A minibinder against a bacterial PadR domain

The surface covered by this binder was part helix, part strand and part loop, and it belonged to the N-terminal domain of a bacterial PadR transcription regulator. The binder was a 74-residue miniprotein that faced it mainly with a beta sheet. All the structures and binding outcomes here came from prediction, and none was measured.

The target sequence was: MGISTIKVLHSVAAGCCYGFDIMDATGLPSGTVYPALSRLERSGLLKARWEDHKKAQRDKRPARKYYTITRLGEAALDEAGAYIRELERMLPAAPGHAGTVRR

The starting binder was: MHLESKNYDVWVFLDEYEGKKIFQLNLDHKKKIKEEGGQYMFYSLDELLSYIKNYEFEDKDFKDYLIEEIKKHF

Predicted complex (target, then binder):
């Protein structure tokens, strides 16, 4: 799972449910975000849903697509985080992480 | 299908919902990300085109261009 896909998954876990919220939170363009959402949905890490048509009609707009994270998605995000922290320990020290906290 | 202008990115494609074919419109403003747009569905080309005809695009002439390209593609 690439970095952009991890950012997208994390934004949904953090409460972003519409594609535009995800783009805003991640700073990623729609050409990156939409393919990532499609991959995550196909993999079962996100669920994509449509708003109820009757509700959307009352709000005078078409039904919107929104996303929620699944249990598999939460597990995958935790695993990605652990992997990133492991890689961080293997790299030359970044500013402010110079191996001074090793527990 | 993907089209863009100075201020917009637009995707239109066929998909399926509850066993029915739909048109999905992803309409995104490049700068006003949360203020405008979204991912929408329509059950017919006519419904999609009607929504676009009534949409207030900031970019001059983009509405007519988008409508023509959608008609050519679908």
């Amino acid at each position: 799972m690439g970095i952009s896909t991890i950012k997208v998954l994390h934004s949904v876990a953090a409460g972003c449910c519409y594609g535009f919220d995800i783009m805003d939170a991640t700073g990623l363009p729609s050409g990156t975000v939409y393919p990532a959402l499609s991959r995550l949905e196909r993999s079962g890490l996100l669920k994509a849903r449509w708003e109820d048509h009757k509700k959307a009609q009352r709000d005078k707009r078409p039904a919107r697509k929104y996303y929620t994270i699944t249990r598999l998605g939460e597990a995958a995000l935790d695993e990605a985080g652990a992997y990133i922290r492991e890689l961080e320990r293997m790299l030359p020290a970044a500013p402010g992480h110079a191996g001074t906290v090793r527990r | 299908m993907h089209l863009e202008s100075k201020n917009y990115d637009v995707w239109v494609f066929l998909d399926e919902y509850e066993g029915k074919k739909i048109f999905q419109l992803n309409l995104d403003h490049k700068k006003k990300i949360k203020e405008e747009g979204g991912q929408y569905m329509f059950y017919s080309l006519d419904e999609l085109l009607s929504y676009i005809k009534n949409y207030e695009f900031e970019d001059k002439d983009f509405k007519d261009y988008l409508i023509e390209e959608i008609k050519k593609h679908f």

The target's helices presented Phe20, Met23, Ser30, Gly31 and Tyr34, its strands presented Trp50, Lys65 and Tyr67, and a loop ran from Arg61 to Arg64. At the outset, the binder's second and third strands reached both the helices and the target's Trp50, while its fourth strand ran alongside the target's Lys65 and the loop. A script chose the mutations, and each candidate was built on the current lead, beginning with the starting binder.

1. Following the introduction of tryptophan in place of the binder's Asn26, predicted binding was reduced. The asparagine, on the third strand, had rested against the target's Tyr34. With tryptophan there, the binder could not be placed reliably on the target. A large ring offers more surface to bury but also needs more room, and this particular design may not have accommodated it. The starting binder remained the lead.

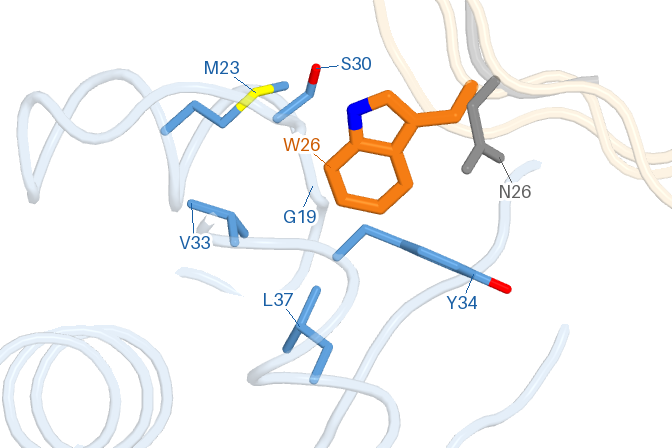
Tryptophan (new side chain, orange) in place of the binder's Asn26 (old side chain, gray), with target residues including Met23, Ser30, Tyr34 and Leu37 in blue. In every panel, a dashed line is a polar contact in that particular model; the text goes by what most predictions agree on, which may be fewer bonds.

2. With methionine in place of the binder's Asp28, modelled binding came out weaker than for the current lead. This aspartate, further along the third strand, had touched the target's Met23 and Tyr34 and made a hydrogen bond to the tyrosine. Methionine is a poor hydrogen-bond partner, which may be why no dependable complex emerged. The mutation was dropped.

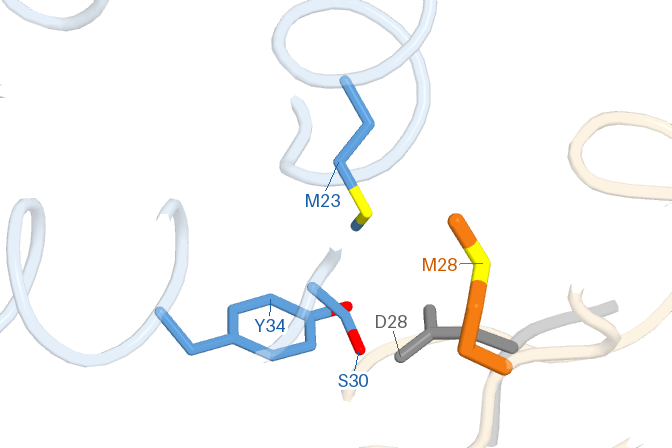
Methionine in place of the binder's Asp28, shown with the target's Met23, Ser30 and Tyr34.

3. In comparison to the current lead, the binder carrying glycine in place of Asp15, phenylalanine in place of Tyr17 and phenylalanine in place of Tyr51 showed a predicted loss of affinity. On the second strand, Asp15 had only grazed the target's Lys65, and Tyr17 had lain against the target's Trp50. Tyr51, on the binder's first helix, had met the target's Pro62. The candidate's position on the target was uncertain. Glycine tends to loosen a strand, and each phenylalanine removed a hydroxyl, but these effects could not be separated. None of the three was kept.

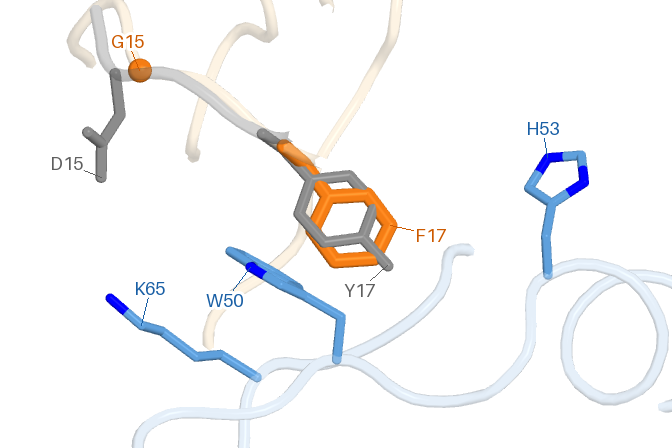
Phenylalanine in place of the binder's Tyr17 and glycine in place of its Asp15, with the target's Trp50, His53 and Lys65.

4. Following a change to glutamate in place of the binder's Asp15, predicted binding was enhanced. Where aspartate had scarcely reached the target's Lys65, glutamate formed a salt bridge with it. The charge was the same, so the extra methylene probably supplied the missing reach. The binder's Met41 also gained a backbone hydrogen bond with the target's Ala63, although the binder's Trp11 lost touch with the target's Gly31. This candidate became the current lead.

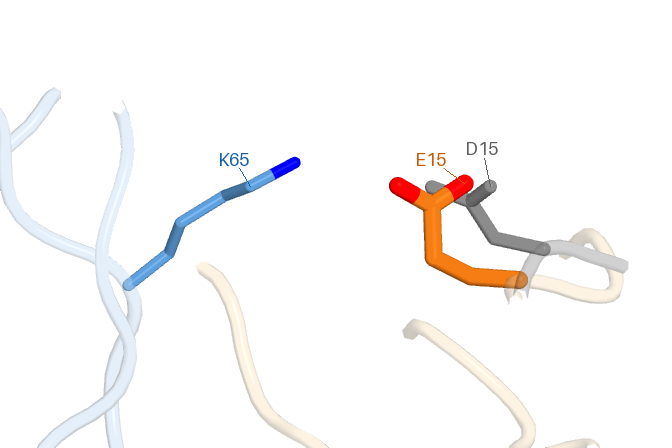
Glutamate in place of the binder's Asp15, shown with the target's Lys65.

5. With tryptophan in place of the binder's Asn26, now alongside Glu15, computed binding came out stronger than for the current lead. Asparagine had met only the target's Tyr34, whereas the indole ring spread across the target's Gly19, Phe20, Met23, Ser30, Tyr34 and Leu37, a largely nonpolar patch suited to a broad aromatic group. Nearby, the binder's Asp28 gave up its hydrogen bond to the target's Tyr34, and the binder's Gln24 switched its hydrogen bond from the target's Lys65 to that tyrosine. The only sequence difference from the first candidate was Glu15, so its salt bridge may have steadied the binder enough for the ring to settle. Trp26 was carried forward.

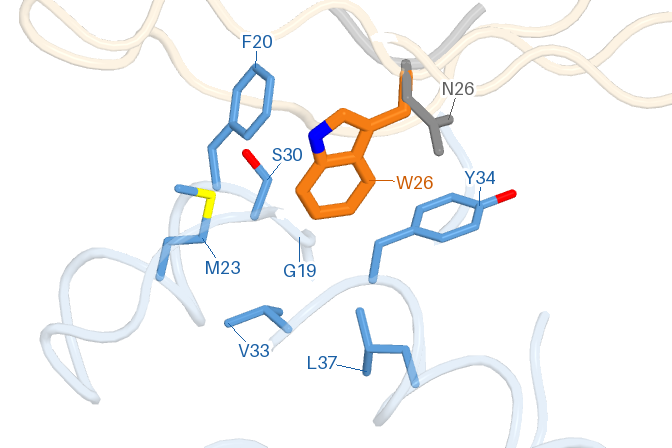
Tryptophan in place of the binder's Asn26, with the target's Gly19, Phe20, Met23, Ser30, Tyr34 and Leu37.

6. In comparison to the current lead, the binder carrying valine in place of Met41 showed a large predicted loss of affinity. From the fourth strand, the methionine had leaned on the target's Trp50 while its backbone bonded to the target's Ala63. The valine variant had no well-defined docking position. Valine suits a strand and has the same backbone groups, so its short, branched side chain was the likelier problem, perhaps falling short of the target's ring. Met41 stayed.

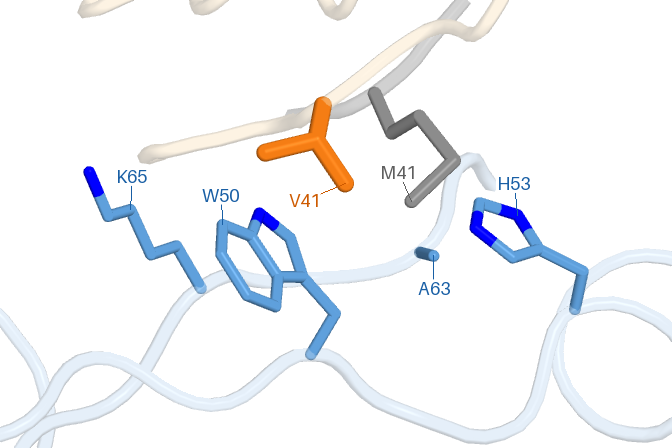
Valine in place of the binder's Met41, with the target's Trp50, His53, Ala63 and Lys65.

7. Following substitution with histidine in place of the binder's Asp28, predicted binding was sharply reduced. In the current lead, the aspartate sat against the target's Phe20 and Ser30 and was hydrogen-bonded to the serine. Histidine can form hydrogen bonds too, yet the complex could no longer be modelled with any assurance. Like methionine earlier, it was larger and lacked the negative charge, which suggested that a compact carboxylate suited this spot. The aspartate was retained.

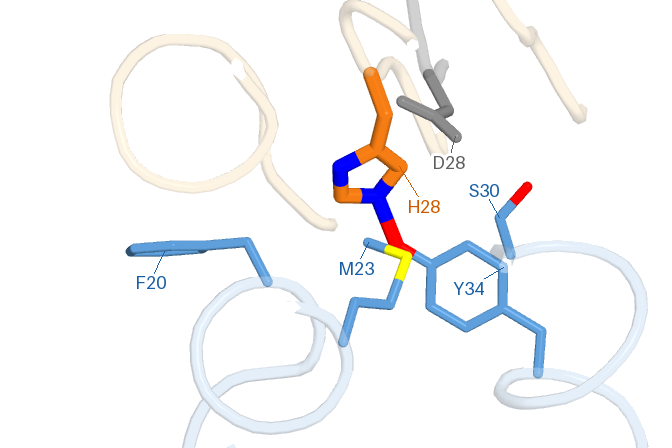
Histidine in place of the binder's Asp28, with the target's Phe20, Met23, Ser30 and Tyr34.

8. With leucine in place of the binder's Gln39, expected binding came out much weaker than for the current lead. This fourth-strand glutamine had paired backbone to backbone with the target's Lys65, touched the target's Tyr34, Lys65 and Tyr67, and made a hydrogen bond to Tyr67. Leucine gave no trustworthy arrangement of the two chains. It is similar in size but has no amide, so the polar link to the tyrosine probably mattered. The lead was unchanged.

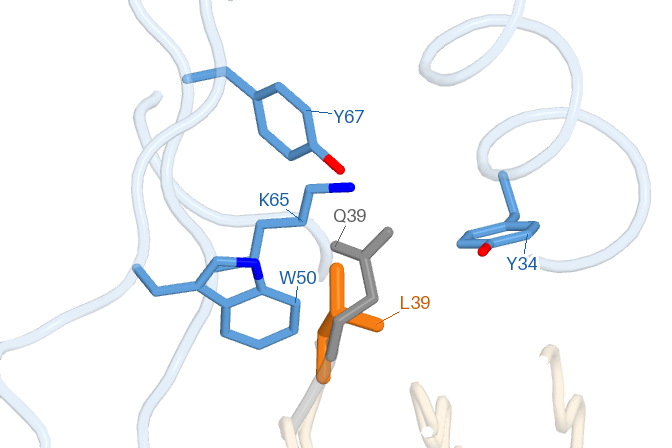
Leucine in place of the binder's Gln39, with the target's Tyr34, Trp50, Lys65 and Tyr67.

9. In comparison to the current lead, the binder carrying lysine in place of Phe13, arginine in place of Lys32 and glutamate in place of Asp64 showed a predicted gain in affinity. Phe13, on the second strand, had lain against the target's Tyr34, which the lysine only brushed. The binder's position 32, in a loop, and position 64, on its second helix, made no lasting contact before or after. Elsewhere, the binder's Glu15 came against the target's Trp50, its Tyr17 bonded to that tryptophan's backbone, and its Gln24 recovered the hydrogen bond to the target's Lys65, while some contact with the target's Tyr34 and Phe20 was lost. A small shift toward the target's strands may have helped, but no single mutation could be credited. All three entered the lead.

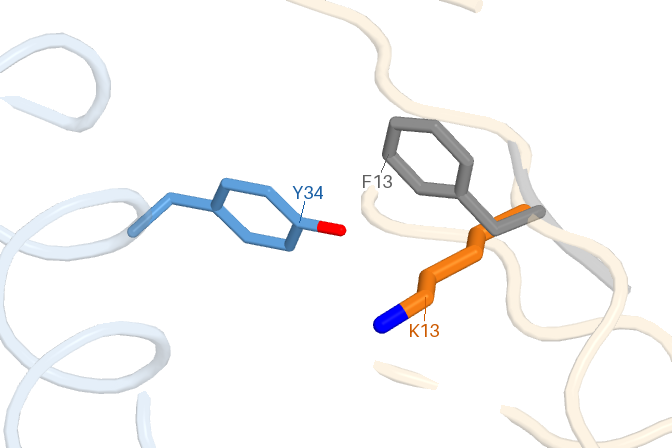
Lysine in place of the binder's Phe13, shown with the target's Tyr34.

10. Following a change to glutamate in place of the binder's Tyr40, modelled binding was greatly reduced. The tyrosine, on the fourth strand, had nestled against Pro62 and Arg64 in the target's loop. An acid near an arginine might seem attractive, but this candidate had no clear placement on the target. Aromatic rings stack well with both proline and arginine, and a charge apparently could not replace that flat surface. Tyr40 was kept.

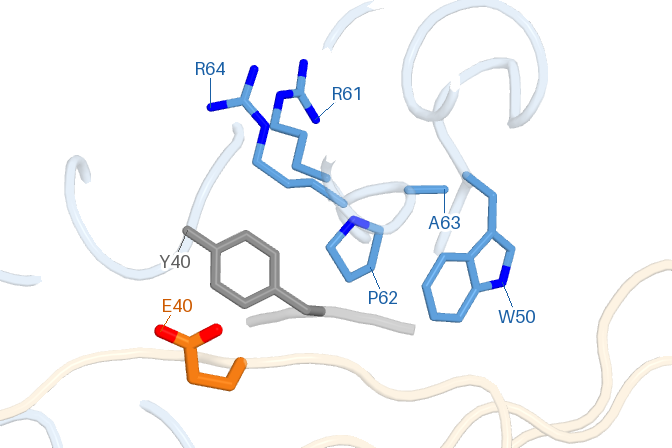
Glutamate in place of the binder's Tyr40, with the target's Trp50 and its loop from Arg61 to Arg64.

11. With isoleucine in place of the binder's Leu27, predicted binding came out about equal to that of the current lead. Both side chains, on the third strand, made only glancing contact with the target's Phe20. The binder's Arg32 picked up a hydrogen bond to the backbone of that phenylalanine, and its Asp9 lost contact with the target's Ser30. Exchanging similar hydrophobic residues at so marginal a position seemed to matter little, and the lead kept its leucine.

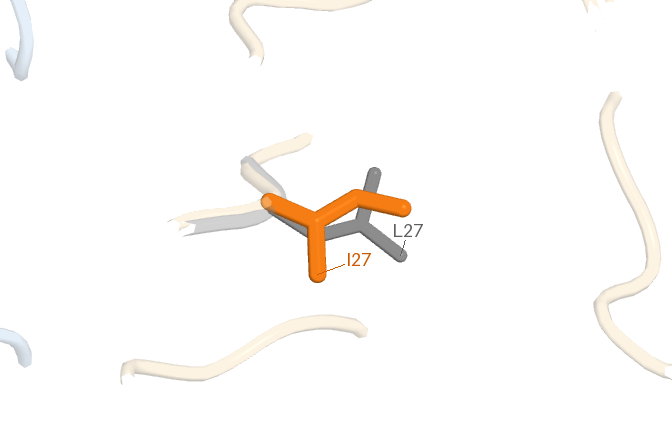
Isoleucine in place of the binder's Leu27, with no target residue near enough to be drawn.

12. In comparison to the current lead, the binder carrying histidine in place of Trp11, asparagine in place of Trp26 and tyrosine in place of Asp28 showed a large computed loss of affinity. Trp11, on the second strand, had covered the target's Ser30, Gly31 and Tyr34, while histidine held no stable contact. At binder position 26, the broad footprint shrank to the target's Tyr34 alone. The new tyrosine reached the target's Phe20 and Met23 and bonded to its Tyr34, but the hydrogen bonds from binder positions 26 and 28 to the target's Ser30 were gone. One added ring evidently did not make up for the other changes, and the candidate was discarded.

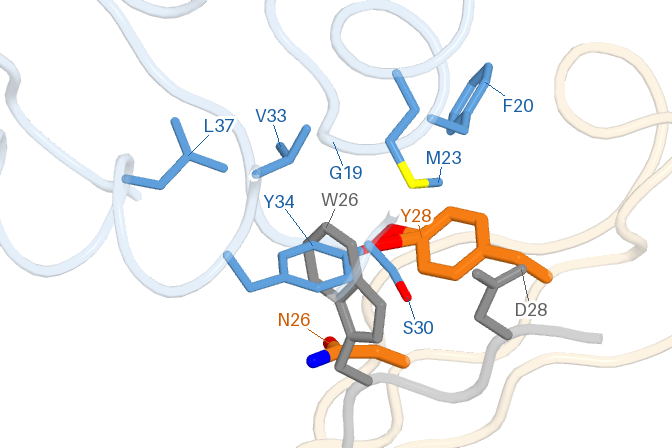
Asparagine in place of the binder's Trp26 and tyrosine in place of its Asp28, with target residues including Phe20, Met23, Ser30 and Tyr34.

13. Following the introduction of tyrosine in place of the binder's Trp11, asparagine in place of its Trp26 and lysine in place of its Arg32, predicted binding was strongly reduced. Positions 11 and 26 each kept only the target's Tyr34, and position 32 still had no persistent partner. The binder's Glu15 and Tyr17 lost their hydrogen bonds to the target's Trp50, and the binder's Lys13 came near the like-charged Lys65 of the target. Once again, removing both tryptophans plausibly left too little cover on the helices, though the individual costs were unknown. The lead stood.

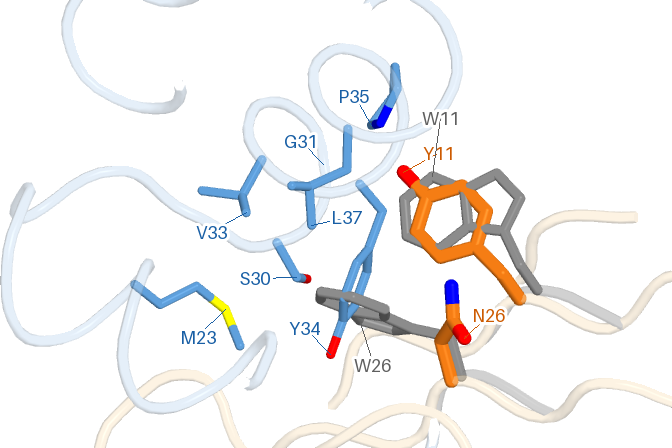
Asparagine in place of the binder's Trp26 and tyrosine in place of its Trp11, with target residues including Met23, Ser30, Gly31 and Tyr34.

14. With serine in place of the binder's Tyr17, tyrosine in place of its Gln24 and tyrosine in place of its Leu27, modelled binding came out far weaker than for the current lead. Tyr17 had lain on the target's Trp50 and bonded to its backbone. Gln24 had touched the same ring while linking the target's Tyr34 and Lys65 through hydrogen bonds, and Leu27 had been peripheral. No convincing complex was obtained. Serine may have been too small, or either tyrosine too bulky, and none was adopted.

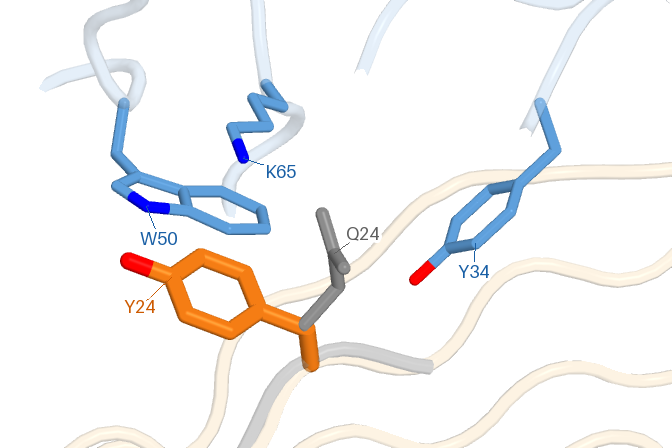
Tyrosine in place of the binder's Gln24, with the variant laid onto the earlier design's pose beside the target's Tyr34, Trp50 and Lys65.

15. In comparison to the current lead, the binder carrying methionine in place of Gln24, asparagine in place of Asp28 and lysine in place of Arg32 showed a steep predicted loss of affinity. Methionine touched the target's Tyr34 and Trp50 but lacked glutamine's hydrogen bonds to the target's Tyr34 and Lys65. Asparagine met the target's Met23 instead of Phe20 and Ser30, and binder position 32 remained unengaged. The binder's Asp9 gained a hydrogen bond to the target's Ser30, but its Glu15 parted from the target's Trp50. The net loss of polar links was a reasonable explanation for the group's result, and the lead was retained.

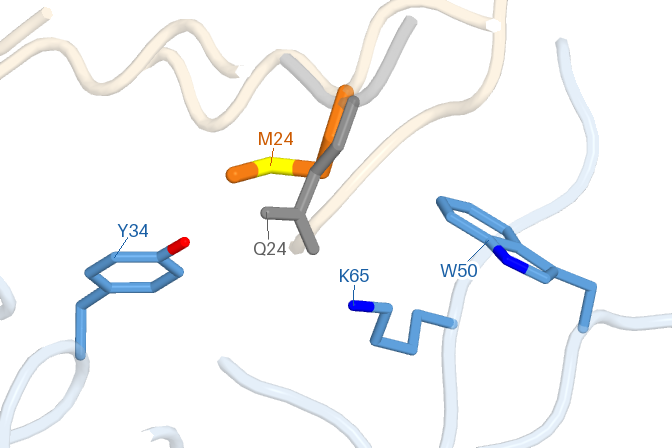
Methionine in place of the binder's Gln24, with the target's Tyr34, Trp50 and Lys65.

16. Following substitution with serine in place of the binder's Asp9, tyrosine in place of its Gly38 and tyrosine in place of its Gln39, expected binding was greatly reduced. Serine, on the second strand, kept just a trace of aspartate's contact with the target's Ser30. On the fourth strand, where glycine had skimmed the target's Phe20, Tyr38 met the target's Tyr18, Phe20 and Arg64. Tyr39 preserved the backbone pairing and added contact with the target's Tyr34 and Trp50, but, like leucine, offered no hydrogen bond to the target's Tyr67. The binder's Tyr17 and Gln24 also lost their bonds to the target's Trp50 and Tyr34, respectively. The added bulk may have displaced those specific interactions, and the mutations were set aside.

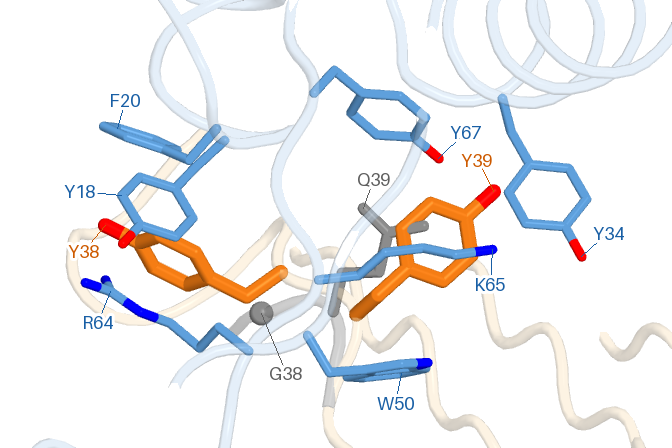
Tyrosines in place of the binder's Gln39 and Gly38, with target residues including Tyr18, Phe20, Tyr34, Trp50, Arg64 and Tyr67.

The best design overall was the ninth candidate, which carried Lys13, Glu15, Trp26, Arg32 and Glu64. It had a confidently modelled interface and was predicted to bind far better than the starting binder.

Its sequence was: MHLESKNYDVWVKLEEYEGKKIFQLWLDHKKRIKEEGGQYMFYSLDELLSYIKNYEFEDKDFKEYLIEEIKKHF

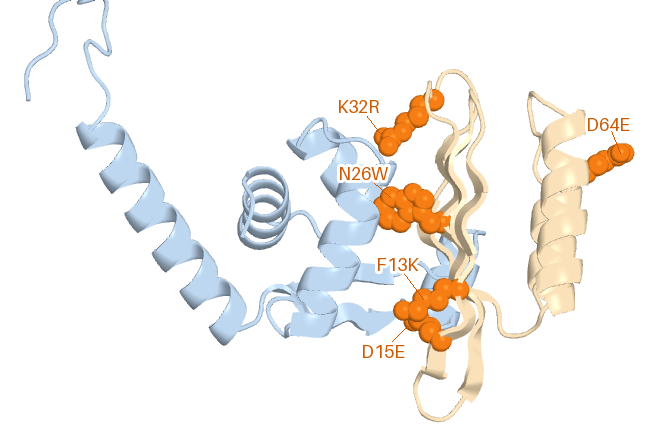
The whole final complex, with the target in pale blue, the binder in pale orange and the side chains that differ from the start as orange spheres.

Against the target's helices, the predictions favored broad aromatic cover from the binder's Trp26, probably supported by Trp11, with a compact aspartate at position 28 bonding to the target's Ser30. Trp26 helped only once Glu15 was present, an acid long enough to reach the target's Lys65. Around the target's Trp50, they favored a long hydrophobic side chain at binder position 41, accompanied by Tyr17 and Gln24, although those two were only changed in groups. Along the target's strand and loop, they favored backbone pairing, an amide at binder position 39 for the target's Tyr67, and a ring at binder position 40 for the target's Pro62 and Arg64. The changes to avoid, by these predictions, were shortening Met41, exchanging Tyr40 for an acid, removing both tryptophans, and trading the hydrogen bonds of Asp28, Gln39 and probably Gln24 for bulk or hydrophobic surface.